The surface we are looking at is a stretch of helices, flanked by loop residues and a little strand, on an antibiotic biosynthesis monooxygenase from Sphingobacterium. A nanobody covers it, mainly with CDR1 and CDR3.

Here is the target: MVLEVVKLTVKEGQQENFERDYKIAAQYISASKGYIRHSIHKSLEKSNEYIQFVEWENLEDHTVTFFESELFQEWAKLLHHYYDPMPTVEHYDTANILG

And here is the starting nanobody: EVKLVESGGGLVQPGGSLRLSCAASGFTNDYYLDGWYRQTPGKQRDLVADIDFGGSTNYGDSVKGRFTISRDNTKNTVYLQMNSLKPEDTAVYYCARSPYFLRGVPDHWGQGTQVTVSS

Predicted starting complex, target first:
Amino acid sequence: MVLEVVKLTVKEGQQENFERDYKIAAQYISASKGYIRHSIHKSLEKSNEYIQFVEWENLEDHTVTFFESELFQEWAKLLHHYYDPMPTVEHYDTANILG
Amino acid sequence: EVKLVESGGGLVQPGGSLRLSCAASGFTNDYYLDGWYRQTPGKQRDLVADIDFGGSTNYGDSVKGRFTISRDNTKNTVYLQMNSLKPEDTAVYYCARSPYFLRGVPDHWGQGTQVTVSS
Repeated sequence: MVLEVVKLTVKEGQQENFERDYKIAAQYISASKGYIRHSIHKSLEKSNEYIQFVEWENLEDHTVTFFESELFQEWAKLLHHYYDPMPTVEHYDTANILG
Repeated sequence: EVKLVESGGGLVQPGGSLRLSCAASGFTNDYYLDGWYRQTPGKQRDLVADIDFGGSTNYGDSVKGRFTISRDNTKNTVYLQMNSLKPEDTAVYYCARSPYFLRGVPDHWGQGTQVTVSS
């Protein structure tokens, strides 16, 4: 299992539109093979920033299967125009080092 | 089938210019980090320049100020403008591609184009 972590910076004044479209777009990522769950949270310090967590069965379920799918195309069509800059992601092992 | 095809290589005199092109086909979207790498015999491929979907660029130290990478998303093509060429720039040049959100080793490569800088 892999944890995708991404900080999103949304264009000023677009937060309500982004949140509305994100709720619609969630159906596309959640339908992808190897998807487990995800969440998105608004920053308390910066009103146009969010953090997104996505759990995948395997790294390639995100980086190949979803990324190369028609589901990603629908996801990107709804969401990518809101971002400035375009986000980068990091992936983590879901194994907790505390046990 | 995904493909990356380089063109524009050739023989040029020191101080000259060349423009390399890399045409991408068969990819399902344009959200990639695109780069140019070069290789001389017996050595590893070295990064020359890369450009992400948003236009952010990075250059190797030996080419900074002389080379410019650019991308035309409407043509699915990445360009490398090489000015003030030196004999040390002689190499096979490869274009390469990875998902934009990753900063890893490219997972797609072209076949390469020879650039020779010689009198």

All the structures and binding outcomes are computational estimates, and none has been measured. Numbering runs sequentially along each chain, with no antibody scheme. Each mutant is made from, and compared with, the best nanobody so far, which we call the working design.

## Mutant 1: N29->Y and L102->R

In CDR1, N29 hydrogen-bonds to the backbone of target F67 and lies against F67 and F72. In CDR3, L102 touches target T63. With both replaced, the nanobody is predicted to bind far worse. No reliable pose emerges, and either the added bulk or the new charge could be responsible.

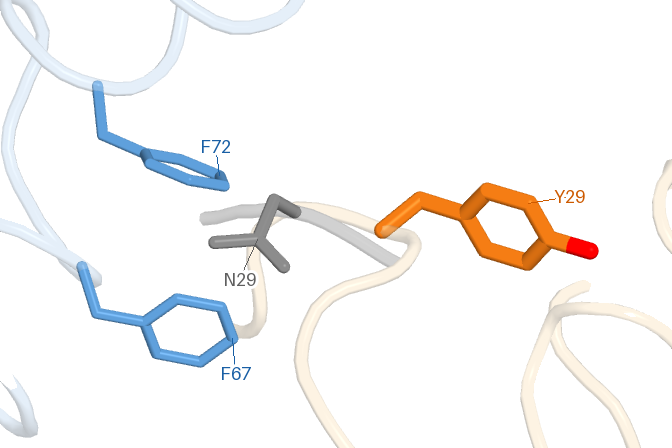
N29->Y laid onto the earlier pose beside target F67 and F72, with the old side chain gray, the new one orange and the target blue. Throughout, dashed lines are the polar contacts of just the one model drawn; the text counts only contacts that most of the models share.

## Mutant 2: Y31->E

The ring of Y31 in CDR1 rests on target F67, F72, A76 and H80. Swapping it for glutamate leaves the prediction about level, so we keep tyrosine. E31 still reaches F72 and H80 and hydrogen-bonds to the histidine, which may offset the lost packing.

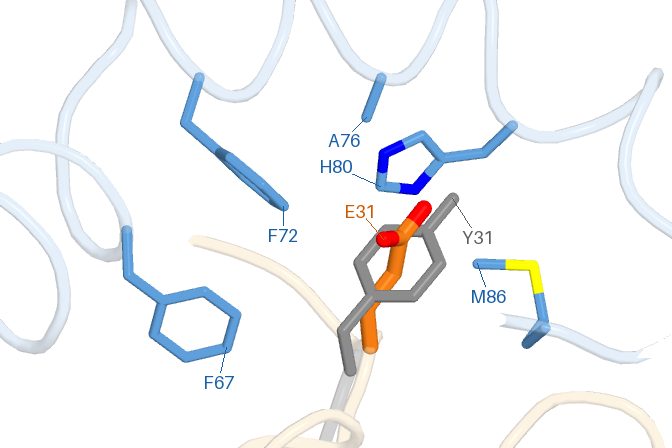
Y31->E among target F67, F72, A76 and H80.

## Mutant 3: P99->I and F101->V

In CDR3, P99 touches target F67, while F101 nestles among target H62, T63, F67 and V89, with a backbone-to-backbone hydrogen bond to V89. The modelled interaction gets weaker. Without a dependable pose, we can only suspect the loss of proline's rigidity, the aromatic ring, or both.

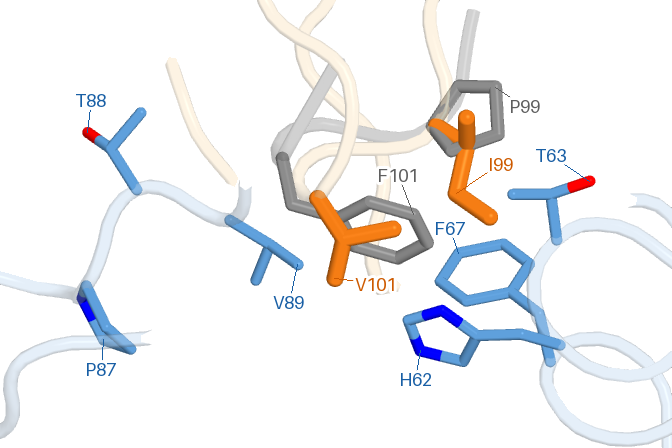
P99->I and F101->V near target H62, T63, F67 and V89.

## Mutant 4: N29->K

Now N29, which bonds to the backbone of target F67, changes alone. Lysine comes out behind in the prediction, and its placement is uncertain. A long, charged chain may be a poor match for the target's phenylalanines here.

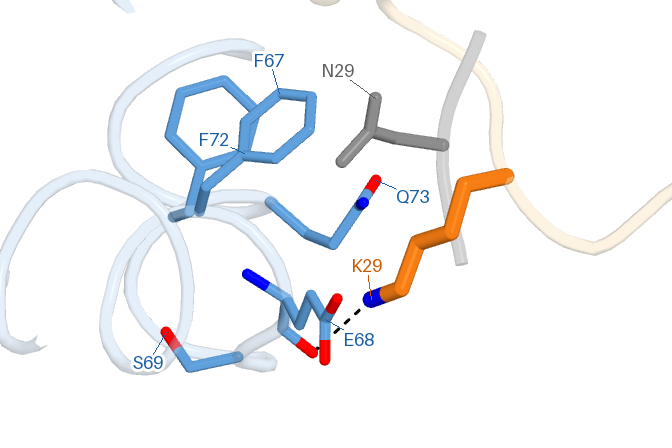
N29->K beside target F67, E68, F72 and Q73.

## Mutant 5: Y31->R and F101->W

The nanobody's Y31 and F101 both touch target F67, from different loops. This mutant is predicted to bind far worse and has no trustworthy pose. Tryptophan may be too large, or arginine unsuited to the aromatic surface, but we cannot separate the effects.

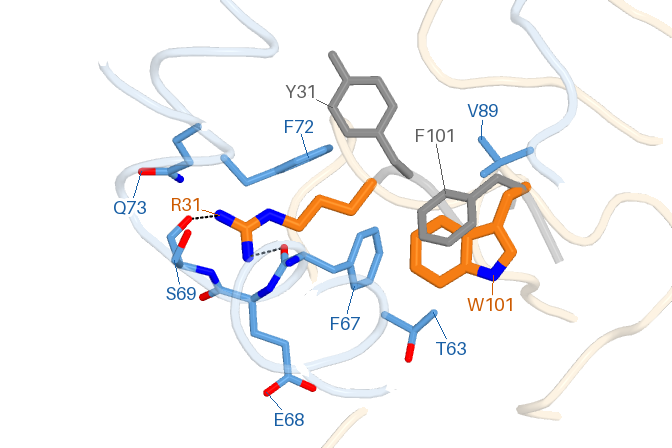
Y31->R and F101->W with target T63, F67, F72 and V89.

## Mutant 6: S98->G

S98 sits in CDR3 with no consistent contact to the target. With glycine, the modelled interaction gets stronger, and this becomes the working design. G98 makes no steady contact either, but the nanobody's L102 now reaches target H91. Perhaps glycine's backbone freedom lets the loop settle more comfortably.

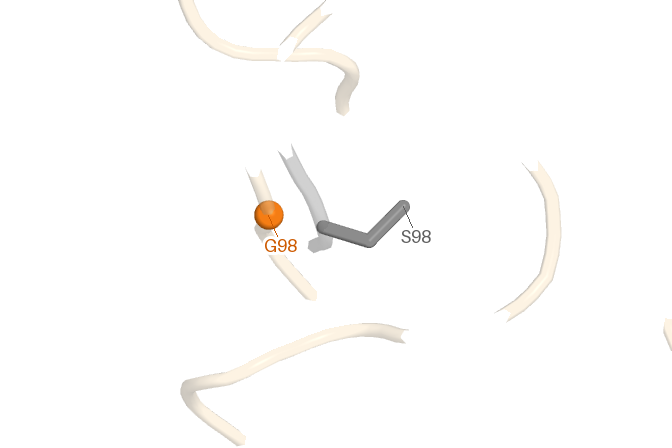
S98->G, with no target residue close enough to draw.

## Mutant 7: F101->A

Here we remove the CDR3 ring that lies against target H62, F67 and V89. The mutant is predicted to bind worse and cannot be placed reliably. Alanine's methyl group probably leaves too much of that space empty.

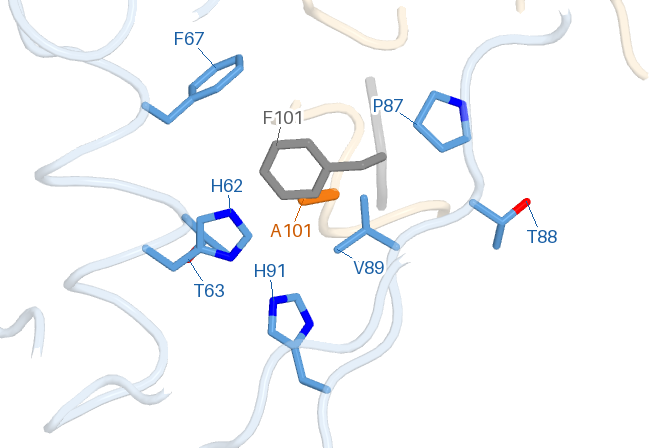
F101->A facing target H62, F67 and V89.

## Mutant 8: F53->I

Over in CDR2, F53 leans on target M86. The prediction is essentially unchanged, and the working design stays. I53 only grazes M86, while the nanobody's N29 picks up contact with target F72. The ring at 53 seems dispensable.

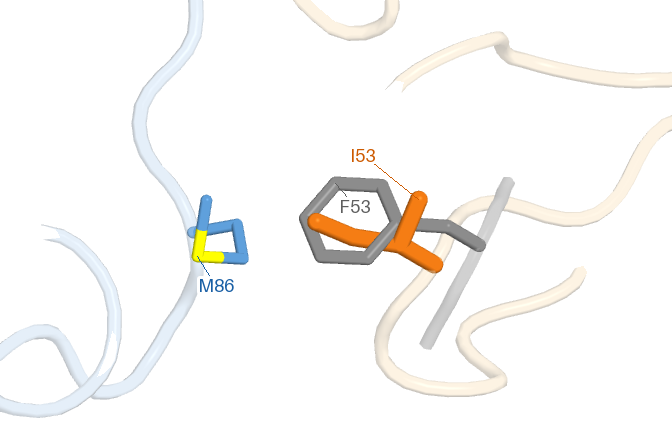
F53->I next to target M86.

## Mutant 9: Y32->I and F101->Y

Y32 in CDR1 touches target F67, and the nanobody's F101 meets target H62, F67 and V89. This pair comes out behind in the prediction, with no clear pose. Losing the ring at 32 could cost packing, and a hydroxyl at 101 could be hard to bury.

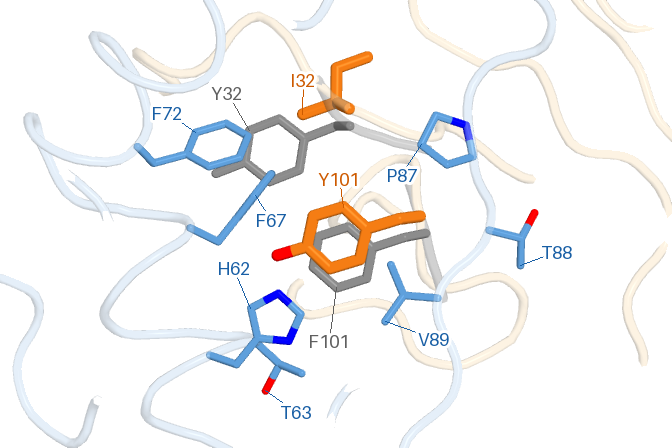
Y32->I and F101->Y around target H62, F67, F72 and V89.

## Mutant 10: N29->D and L102->M

The nanobody's N29 bonds to the backbone of target F67, and its L102 covers target T63 and H91. The modelled interaction gets much weaker, leaving the pose unresolved. Aspartate cannot donate a hydrogen bond as asparagine does, which may matter, although the flexible methionine could share the blame.

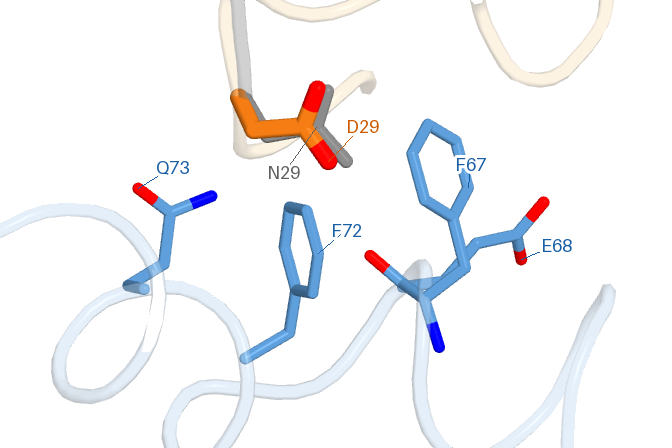
N29->D near target F67, E68, F72 and Q73.

## Mutant 11: N29->H and R103->P

Again we change N29, the partner of target F67, this time with R103, a CDR3 residue lacking steady target contact. The mutant is predicted to bind better, and both substitutions enter the working design.

H29 keeps the backbone hydrogen bond and lies against target F67, F72 and Q73, while P103 touches target T88. Histidine may help by combining a donor with a compact ring, and proline may steady the loop, but neither is tested alone.

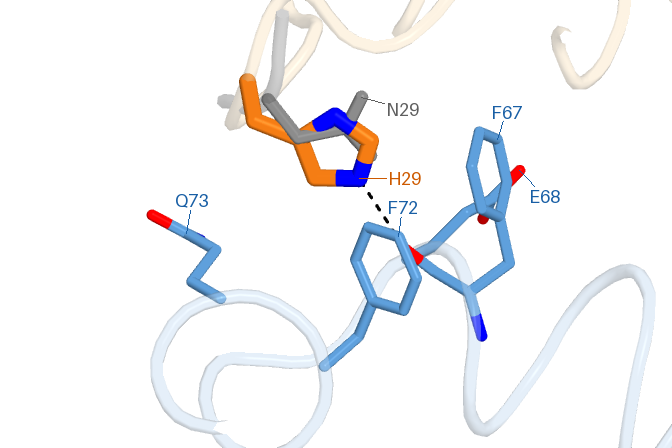
N29->H beside target F67, E68, F72 and Q73.

## Mutant 12: F53->D and D107->N

The nanobody's F53 touches target M86, and its D107, in CDR3, holds a negative charge close to that of target E68. Together the substitutions come out ahead in the prediction, so we carry both forward.

D53 has no steady contact, but N107 hydrogen-bonds to target E68 and the backbone of T63. In CDR1, T28 gains target S69 and E70, and Y32 gains E68. Meanwhile the nanobody's Y31, Y100 and P103 let go of target F67, P87 and T88, respectively. Trading repulsion for hydrogen bonds is a plausible explanation, though the pair shares the credit.

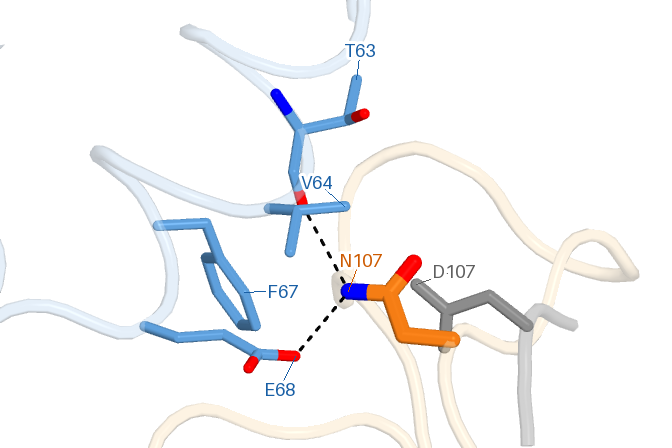
D107->N with target T63, V64, F67 and E68.

## Mutant 13: L102->Y

In CDR3, L102 lies across target T63 and H91. Tyrosine makes little difference to predicted binding, and leucine stays. The ring touches the same residues, while the nanobody's T28 loses target S69, so the extra size appears to buy nothing.

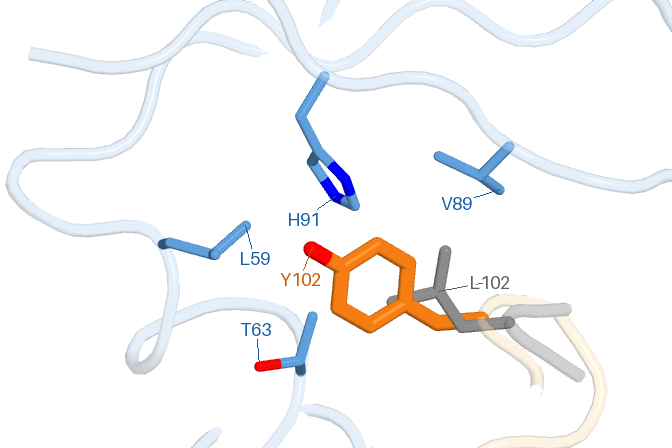
L102->Y near target L59, T63, V89 and H91.

## Mutant 14: F101->L

The nanobody's F101 now sits against target H62, T63, F67 and V89. Leucine falls far behind in the prediction, with no convincing pose. Being hydrophobic is apparently not enough, and the site probably favors the reach and flat face of phenylalanine.

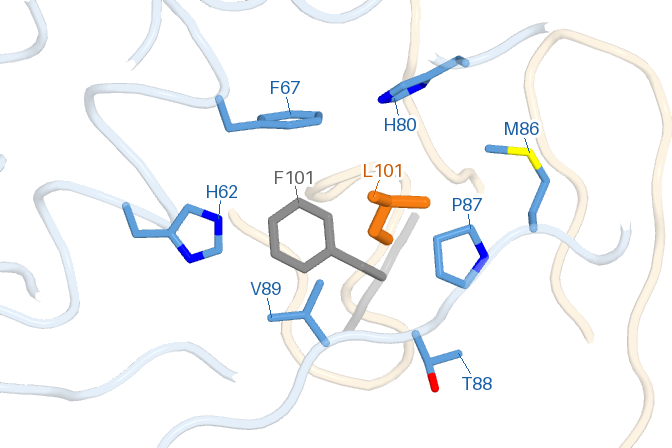
F101->L among target H62, F67, M86 and V89.

## Mutant 15: T28->H and F101->I

T28 in CDR1 hydrogen-bonds to the backbone of target E68 and touches S69 and E70, while F101 in CDR3 occupies its site by target F67 and V89. Replacing both makes the modelled interaction much weaker, and the new contacts are uncertain. Losing the ring would fit the other results at 101, but H28 may contribute too.

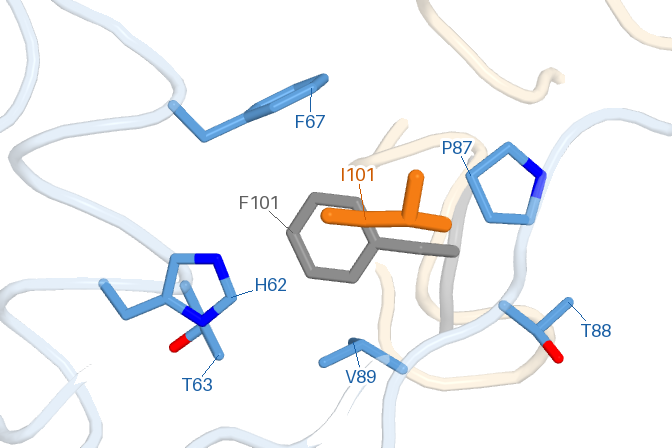
F101->I facing target H62, T63, F67 and V89.

## Mutant 16: H108->R

H108 in CDR3 rests against target E68 and hydrogen-bonds to it. With arginine, the nanobody is predicted to bind worse.

R108 does form a salt bridge with E68, and the nanobody's Y31, Y100 and P103 regain target F67, P87 and T88. However, its T28 loses the bond to the target's E68 backbone and contact with S69 and E70. The longer side chain may shift the nanobody at the expense of that CDR1 foothold.

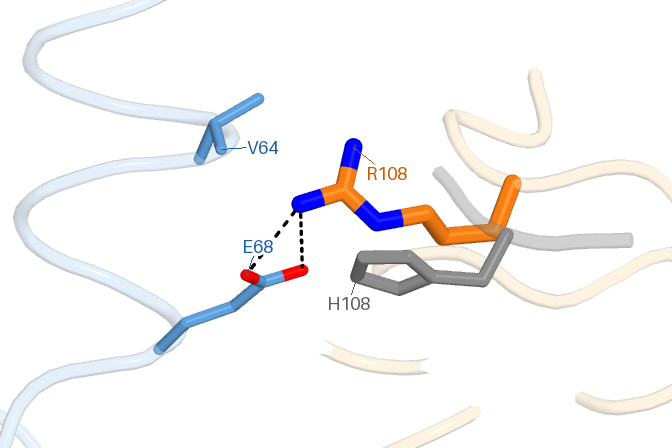
H108->R beside target V64 and E68.

## Mutant 17: N107->Y

The nanobody's N107 hydrogen-bonds to target E68 and the T63 backbone. Tyrosine comes out behind in the prediction, so asparagine stays.

Y107 keeps those bonds and adds packing against target T63, V64 and E68, and the nanobody's Y100 and P103 recover target P87 and T88. But in CDR1, T28 loses target S69 and E70, and Y32 loses E68. The bulky ring may improve its own fit while displacing the neighboring loop.

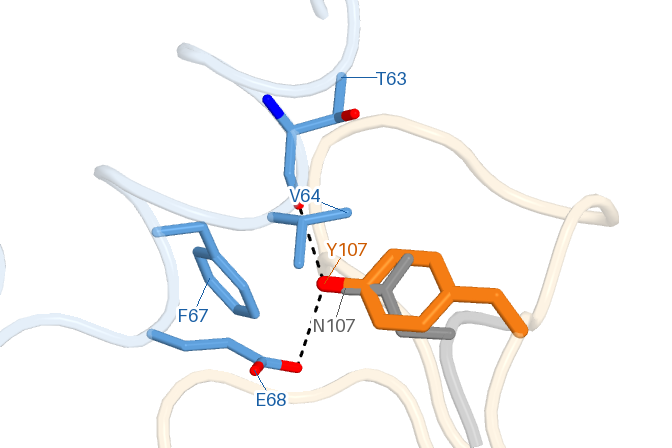
N107->Y with target T63, V64, F67 and E68.

## What this surface asks for

The best design overall is mutant 12, which carries N29->H, F53->D, S98->G, R103->P and D107->N. It is predicted to bind far better than the start, with a confidently modelled interface.

Its sequence is: EVKLVESGGGLVQPGGSLRLSCAASGFTHDYYLDGWYRQTPGKQRDLVADIDDGGSTNYGDSVKGRFTISRDNTKNTVYLQMNSLKPEDTAVYYCARGPYFLPGVPNHWGQGTQVTVSS

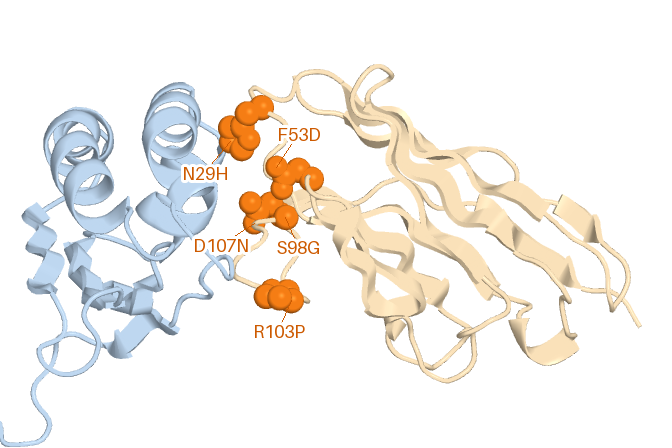
The final complex, with the target pale blue, the nanobody pale orange and the side chains that differ from the start as orange spheres.

The predictions favor a binder that surrounds target F67 with rings, here H29, Y32, P99, Y100 and F101. They favor phenylalanine at 101, where alanine and leucine each lose ground, as does every pair that replaces it. At 29 they lean toward a compact hydrogen-bond donor for the target's F67 backbone, and away from charge.

Near target E68, the favored design offers polar partners: threonine at 28, asparagine at 107 and histidine at 108. Glycine is preferred to serine at 98, probably for loop shape, while binder positions 31, 53 and 102 tolerate some variation.

The predictions suggest avoiding a negative charge beside target E68, and larger side chains at binder positions 107 and 108, where an attractive local contact comes with lost contacts in CDR1.